User: The target is a DUF3055 domain-containing protein from Exiguobacterium.

Target sequence: MESQLSPLEELYHVSETDKVRFIGMTTEQARYDFGVVFTKQFFGKVLVVSLTSGRAALLDHTDVLEADAMTRLLGIEPVDAEAVGEFLATLLPDVPSYEQAD

Starting nanobody, numbered sequentially: QVQLQESGGGLVQAGGSLRLSCAASGSTSSIKVMGWYRQAPGKQRELLASIGRYGATNYADSVKDRFTISRDNAKNTVYLQINSLKPEDTAVYYCNSLVSYSASSYEQYWGQGTQVTVSS

Model: Every structure and effect on binding here is computed, reflecting how a prediction model judges the interface, and none is measured.

User: Suppose I introduce Y54P and Y106R. What happens to binding?

Model: Predicted binding drops sharply. In the starting design, CDR2's Y54 hydrogen-bonds to target E82 and packs against E82, A83 and E86, while CDR3's Y106 rests on target H61. The mutant has no reliable pose, so its contacts are unknown. Losing two aromatic faces is a plausible cause, and proline also restricts the backbone.

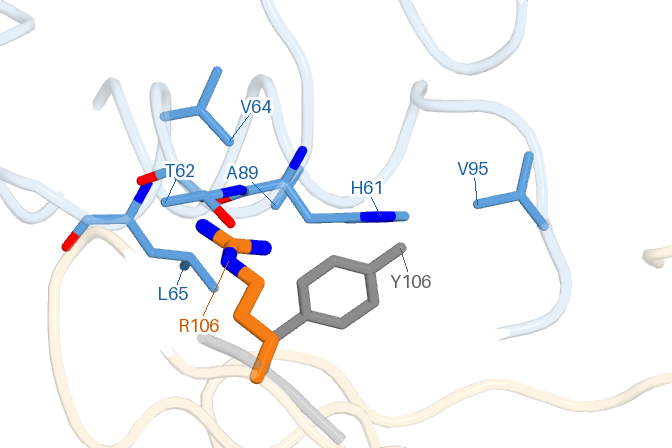
Y106R near target H61, T62 and L65, with the old side chain gray, the new one orange and target residues blue. Dashes in these pictures mark polar contacts in a single prediction; the text goes by what most predictions agree on, which may be fewer bonds.

User: Is it correct to say that the Y54F, N58S mutant outperforms the starting design?

Model: No, it is predicted to underperform, with an uncertain pose. Phenylalanine keeps the ring at 54 but lacks the hydroxyl for bonding to target E82. N58, also in CDR2, hydrogen-bonds to target R21 and the T90 backbone and packs on T90 and L91. Serine may be too short to span those partners.

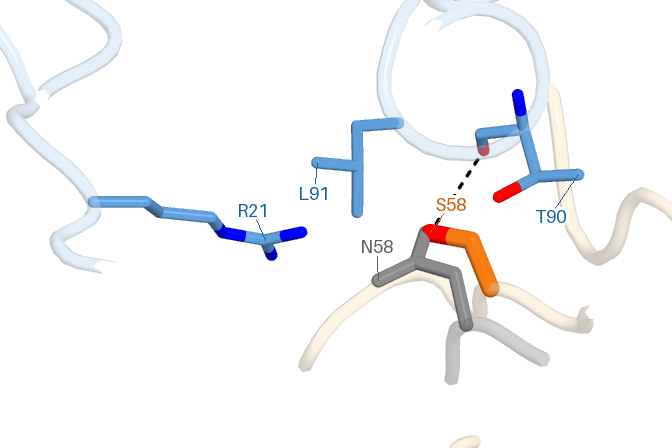
N58S beside target R21, T90 and L91.

User: Do S100D and Q108D make the association less stable?

Model: Yes, far less stable in the prediction, which settles on no clear pose. In CDR3, S100 grazes target L65, and Q108 hydrogen-bonds to target D94 and the V95 backbone. Aspartates would put charge beside a leucine and next to another aspartate, and either could be costly.

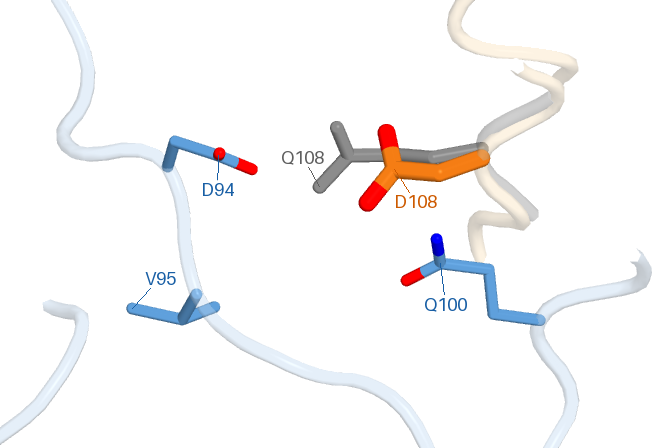
Q108D with target D94, V95 and Q100.

User: Could K32T with Y106Q give the binder a tighter hold?

Model: No, the modelled hold is much looser and the placement unreliable. CDR1's K32 packs against target L65, and Y106 against target H61. Threonine has less reach than lysine and glutamine has no ring, so both may cover this helical patch poorly.

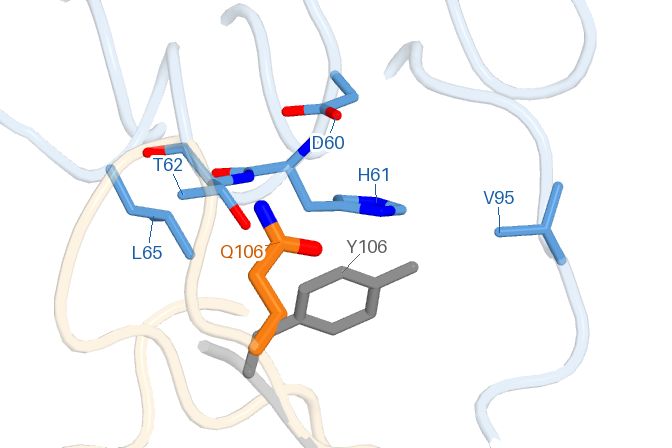
Y106Q near target H61, T62 and L65.

User: What happens if I introduce I51Q and T57H?

Model: Predicted binding increases, and this mutant becomes the working design. Both positions are in CDR2. Q51 only brushes target T90, as isoleucine does, and H57 adds a faint touch on T90 to threonine's on target F87. Elsewhere, binder Q108 loses its hydrogen bond to target D94, and binder W110 its packing there. The contacts don't explain the gain.

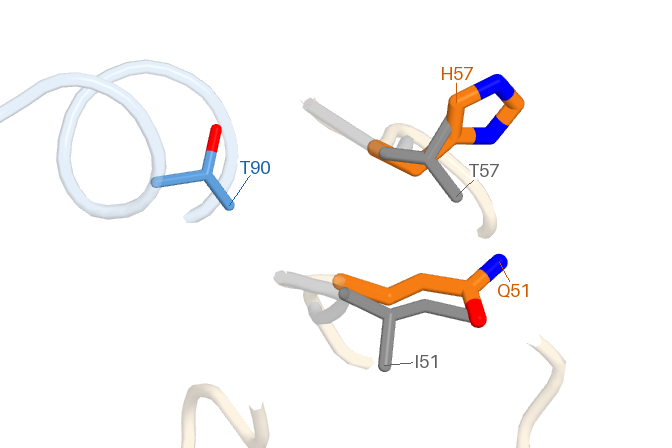
T57H and I51Q around target T90.

User: Does the S50D, A103E mutant outperform the working design?

Model: No, it is predicted to fall far short, and no dependable pose emerges. CDR2's S50 packs on target T90 and hydrogen-bonds to its backbone, whose carbonyl an aspartate would suit poorly. CDR3's A103 lies against target E66, so glutamate there would probably bring like charges together.

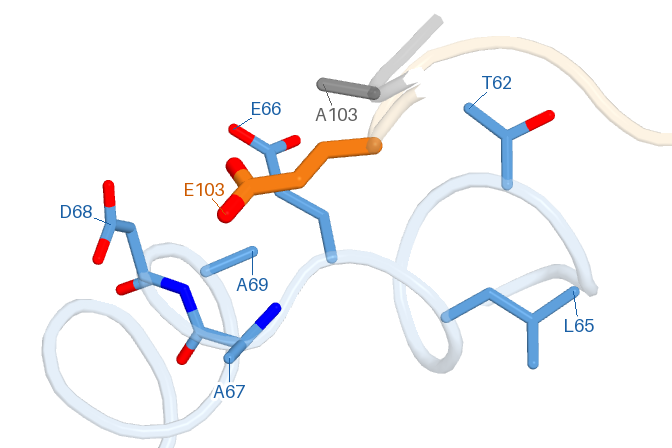
A103E near target L65, E66 and D68.

User: Do V33A and S104N destabilize the association?

Model: Yes, the computed association is much less stable, with its geometry unresolved. In the working design, CDR1's V33 lightly touches target E86, A89 and T90, and CDR3's S104 grazes target T62. Alanine might leave a gap or asparagine crowd the loop, but such faint contacts hardly account for so large a loss.

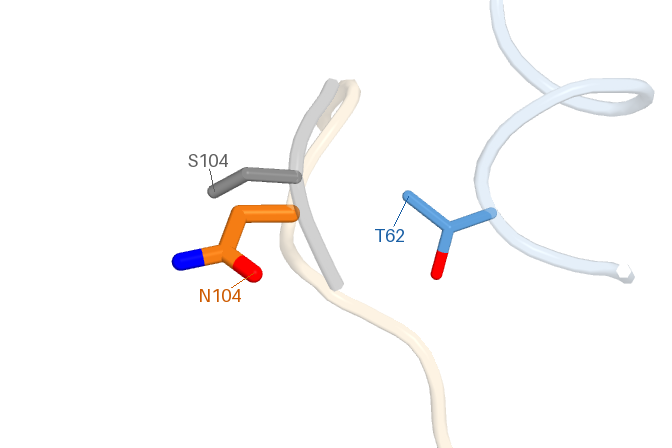
S104N beside target T62.

User: Could A56G and Y109M tighten the hold?

Model: Yes, the predicted hold is much tighter, and both carry into the working design. CDR2's A56 packs on target F87, whereas G56 just skims F87 and T90. Position 109, in CDR3, has no steady target contact with either residue. Binder K32 also loses a salt bridge to target E82, and binder S50 its bond to the T90 backbone. Glycine may let the loop settle more comfortably, but the contacts offer no clear reason, and neither mutation can take sole credit.

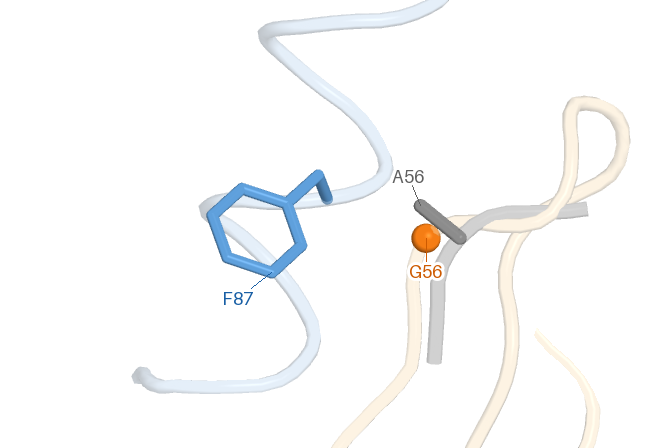
A56G next to target F87.

User: Say I introduce Q51I and Q108Y. How does binding respond?

Model: Binding is predicted to increase, making this the working design. The restored I51 still only brushes target T90. Where Q108 grazes target D94, Y108 packs on target H61 and hydrogen-bonds to it, a pairing that suits tyrosine's ring and hydroxyl.

Binder V33 now packs on target T90, S50 regains its bond there, and Y59's backbone bonds to target R21, though binder L98 stops packing on target L65. The tyrosine is the likelier contributor, but it isn't tested alone.

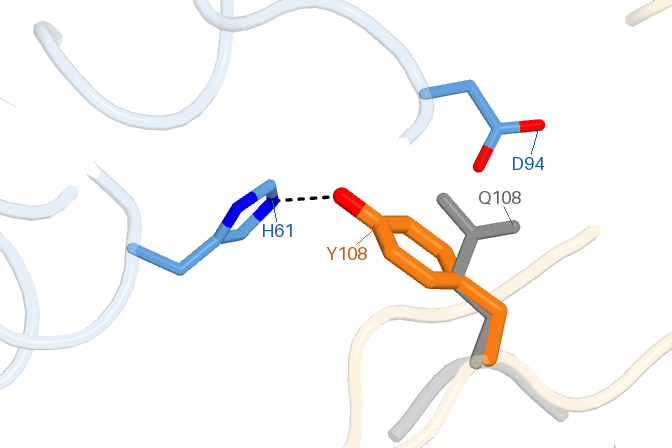
Q108Y with target H61 and D94.

User: Is it fair to say that H57T with M109Y beats the working design?

Model: No, it does far worse in the prediction and has no trustworthy pose. Both mutations restore starting residues. H57 only lightly touches target F87 and T90, and M109 has no steady partner. At least one evidently matters, perhaps by shaping its loop.

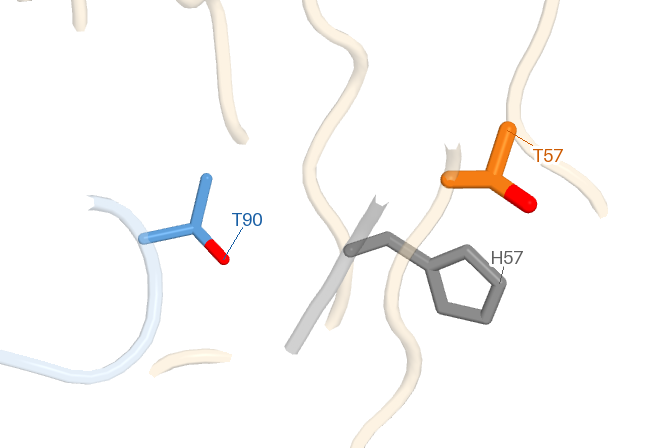
H57T near target T90.

User: Would I51F and S104D make the complex less stable?

Model: Yes, much less stable as modelled, and the binder's position is uncertain. I51 grazes target T90, and S104 grazes target T62. A bulky ring might disturb the base of CDR2, or aspartate might be unwelcome near target E66, but these light contacts don't settle it.

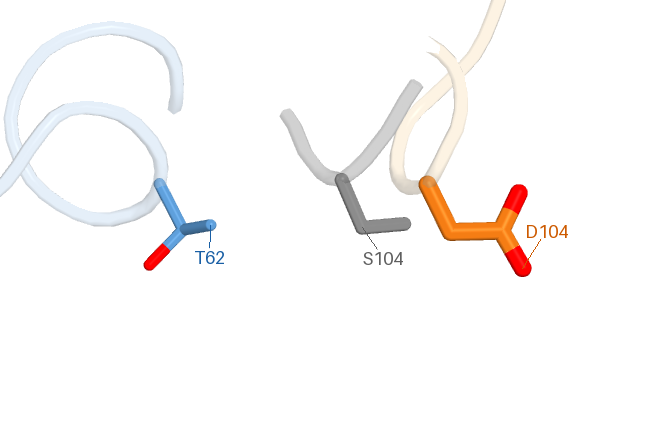
S104D beside target T62.

User: Might G56L and M109N give a firmer hold?

Model: No, the expected hold is far looser. L56 packs on target F87, which glycine only skims, and N109, like methionine, makes no steady target contact. Binder A103 loses its packing on target E66. Added hydrophobic contact thus doesn't guarantee a gain: the loop may prefer glycine, or position 109 may matter indirectly.

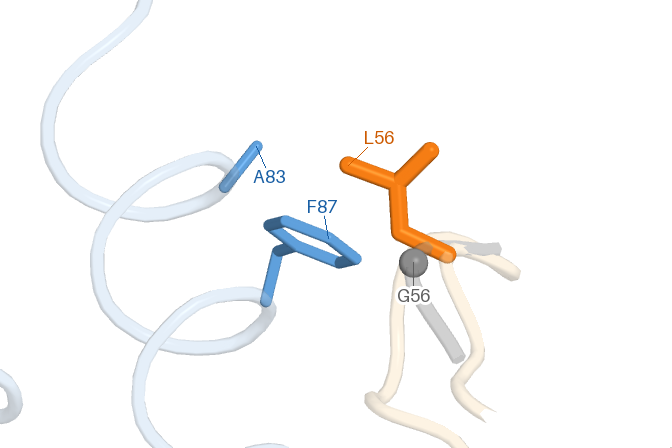
G56L with target A83 and F87.

User: What do L98R and Y106R do to binding?

Model: Predicted binding decreases, and the pose shifts. In CDR3, L98 packs on target H61, and Y106 on H61 and L65. R98 instead hydrogen-bonds to target T62, and R106 forms a salt bridge with target E99.

Binder V33 moves its packing from target T90 to E86, and Y108 gains packing on target V95, while the S50 and Y59 hydrogen bonds disappear. The new polar links apparently don't repay the lost packing and bonds.

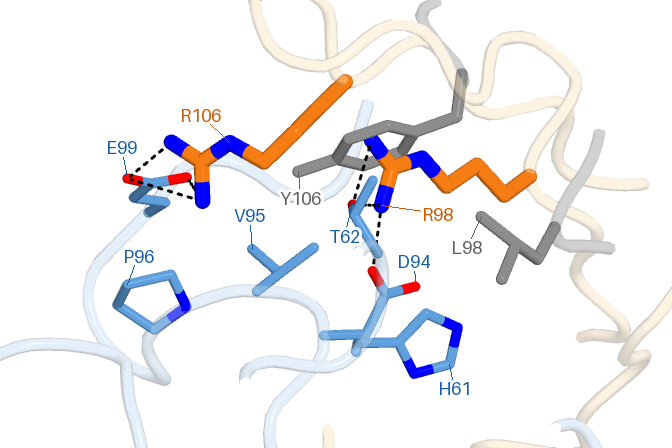
Y106R and L98R near target H61, T62 and E99, with the earlier binder laid onto the new pose.

User: Does the Y106R, Y108Q mutant outperform the working design?

Model: No, it is predicted to underperform. R106 merely brushes target H61, T62, L65 and E99. Q108 grazes target V95, giving up tyrosine's bond and packing with H61. Binder L98 regains target L65, but S100's packing on L65, V33's on T90 and Y59's bond to R21 all go. This suggests that flexible polar chains replace the rings around H61 poorly.

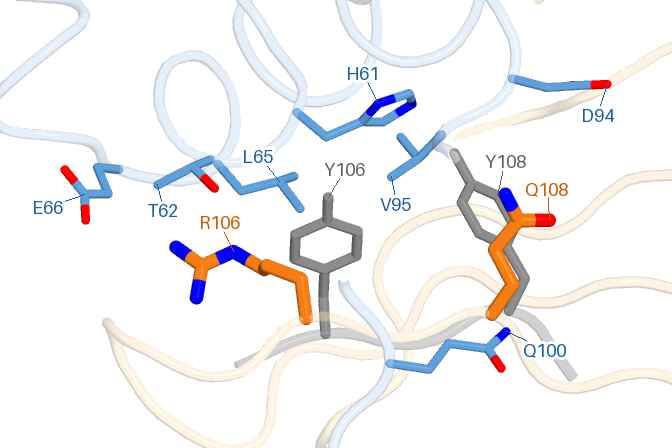
Y106R and Y108Q near target H61, L65 and V95.

User: Do Y106N and Y108E weaken the association?

Model: Yes, the predicted association is far less stable, with no convincing pose. Both rings on target H61 are again removed. Asparagine is probably too small to cover H61 and L65, and glutamate brings negative charge toward target D94 and E99.

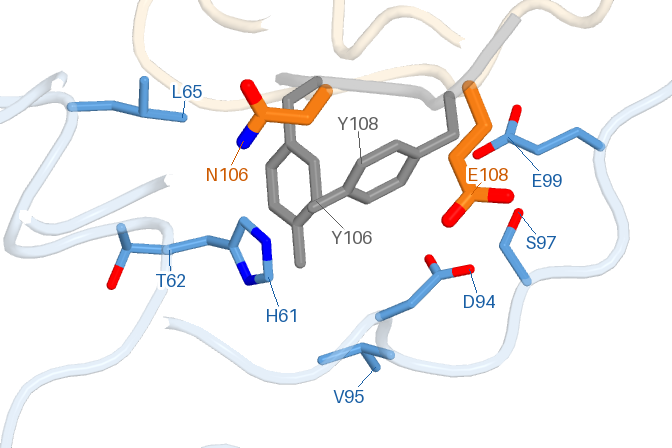
Y106N and Y108E with target H61, L65, D94 and E99.

User: Could Y54G with Y106F strengthen the hold?

Model: No, the computed hold is much looser and the pose unclear. Glycine removes the whole side chain that Y54 lays against target E82, A83 and E86. Phenylalanine keeps a ring that could pack on target H61 and L65, so Y54G is the likelier cause, though a role for the Y106 hydroxyl can't be excluded.

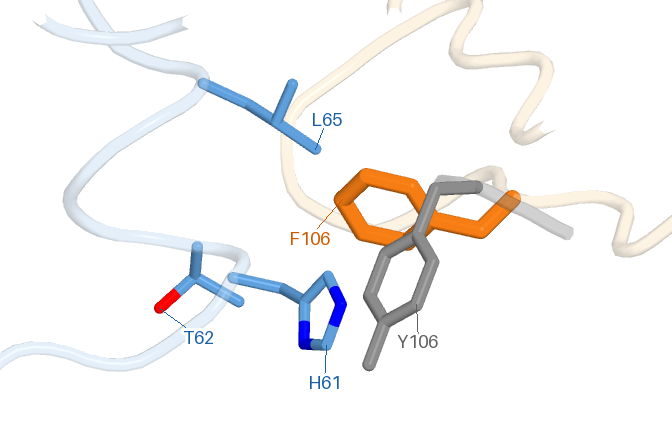
Y106F beside target H61, T62 and L65.

User: If I introduce H57T and Y106R, what happens?

Model: Predicted binding falls steeply, leaving no reliable pose. The mutant replaces the histidine that skims target F87 and T90 and the ring that packs on target H61 and L65. Each mutation also appears in other weaker mutants, always with a partner, so their shares remain uncertain.

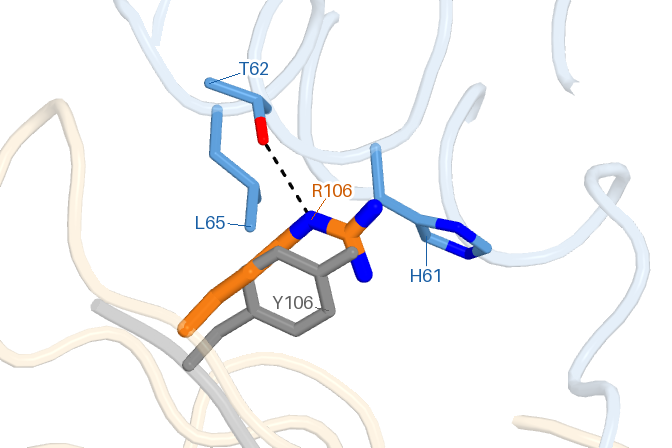
Y106R near target H61, T62 and L65.

User: Is it correct that S50T with G56E outperforms the working design?

Model: No, it is predicted to do far worse, and its placement is unresolved. Threonine keeps a hydroxyl, but its extra methyl may crowd the spot where S50 bonds to target T90. Glutamate at 56 adds bulk by target F87 and negative charge near target E86.

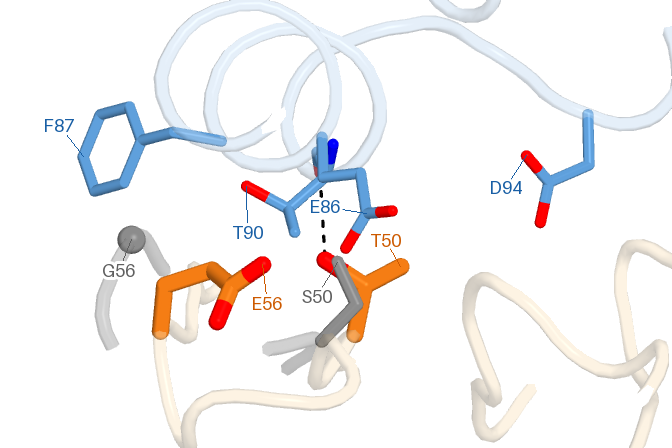
G56E and S50T with target E86, F87 and T90.

User: Which design comes out best overall?

Model: The working design carrying A56G, T57H, Q108Y and Y109M, with I51 restored. Its predicted binding is far better than the starting design's, and its interface is modelled with confidence.

Final sequence: QVQLQESGGGLVQAGGSLRLSCAASGSTSSIKVMGWYRQAPGKQRELLASIGRYGGHNYADSVKDRFTISRDNAKNTVYLQINSLKPEDTAVYYCNSLVSYSASSYEYMWGQGTQVTVSS

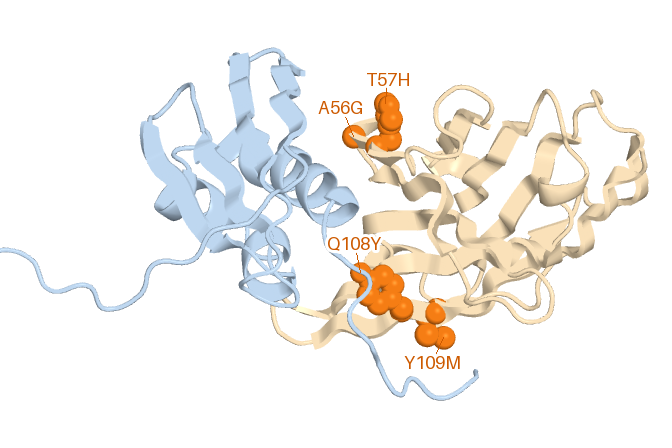
The whole final complex, with the target pale blue, the binder pale orange and side chains that differ from the start as orange spheres.

User: What does this target want from a binder?

Model: The predictions favor aromatic and hydrophobic cover for target H61 and L65. Binder Y106 packs on both, L98 and Y108 pack on H61 with Y108 also hydrogen-bonding, and the small S100 and A103 fit against L65.

Along the target helix from E82 to L91, they favor binder R53 for salt bridges to E82 and E86, Y54 for its ring and hydroxyl, and compact V33, S50 and N58 around T90. Binder N58 and the Y59 backbone bond to target R21, while framework D61 pairs with target K19 and R21, and Y37 bonds to target D94. G56, H57 and M109 are favored despite little or no contact.

The predictions argue against removing the rings at 54, 106 and 108, adding bulk at 50 or 56, and placing acidic residues near the target's acidic patches. Every mutation comes paired with another, so these preferences for single positions remain inferences.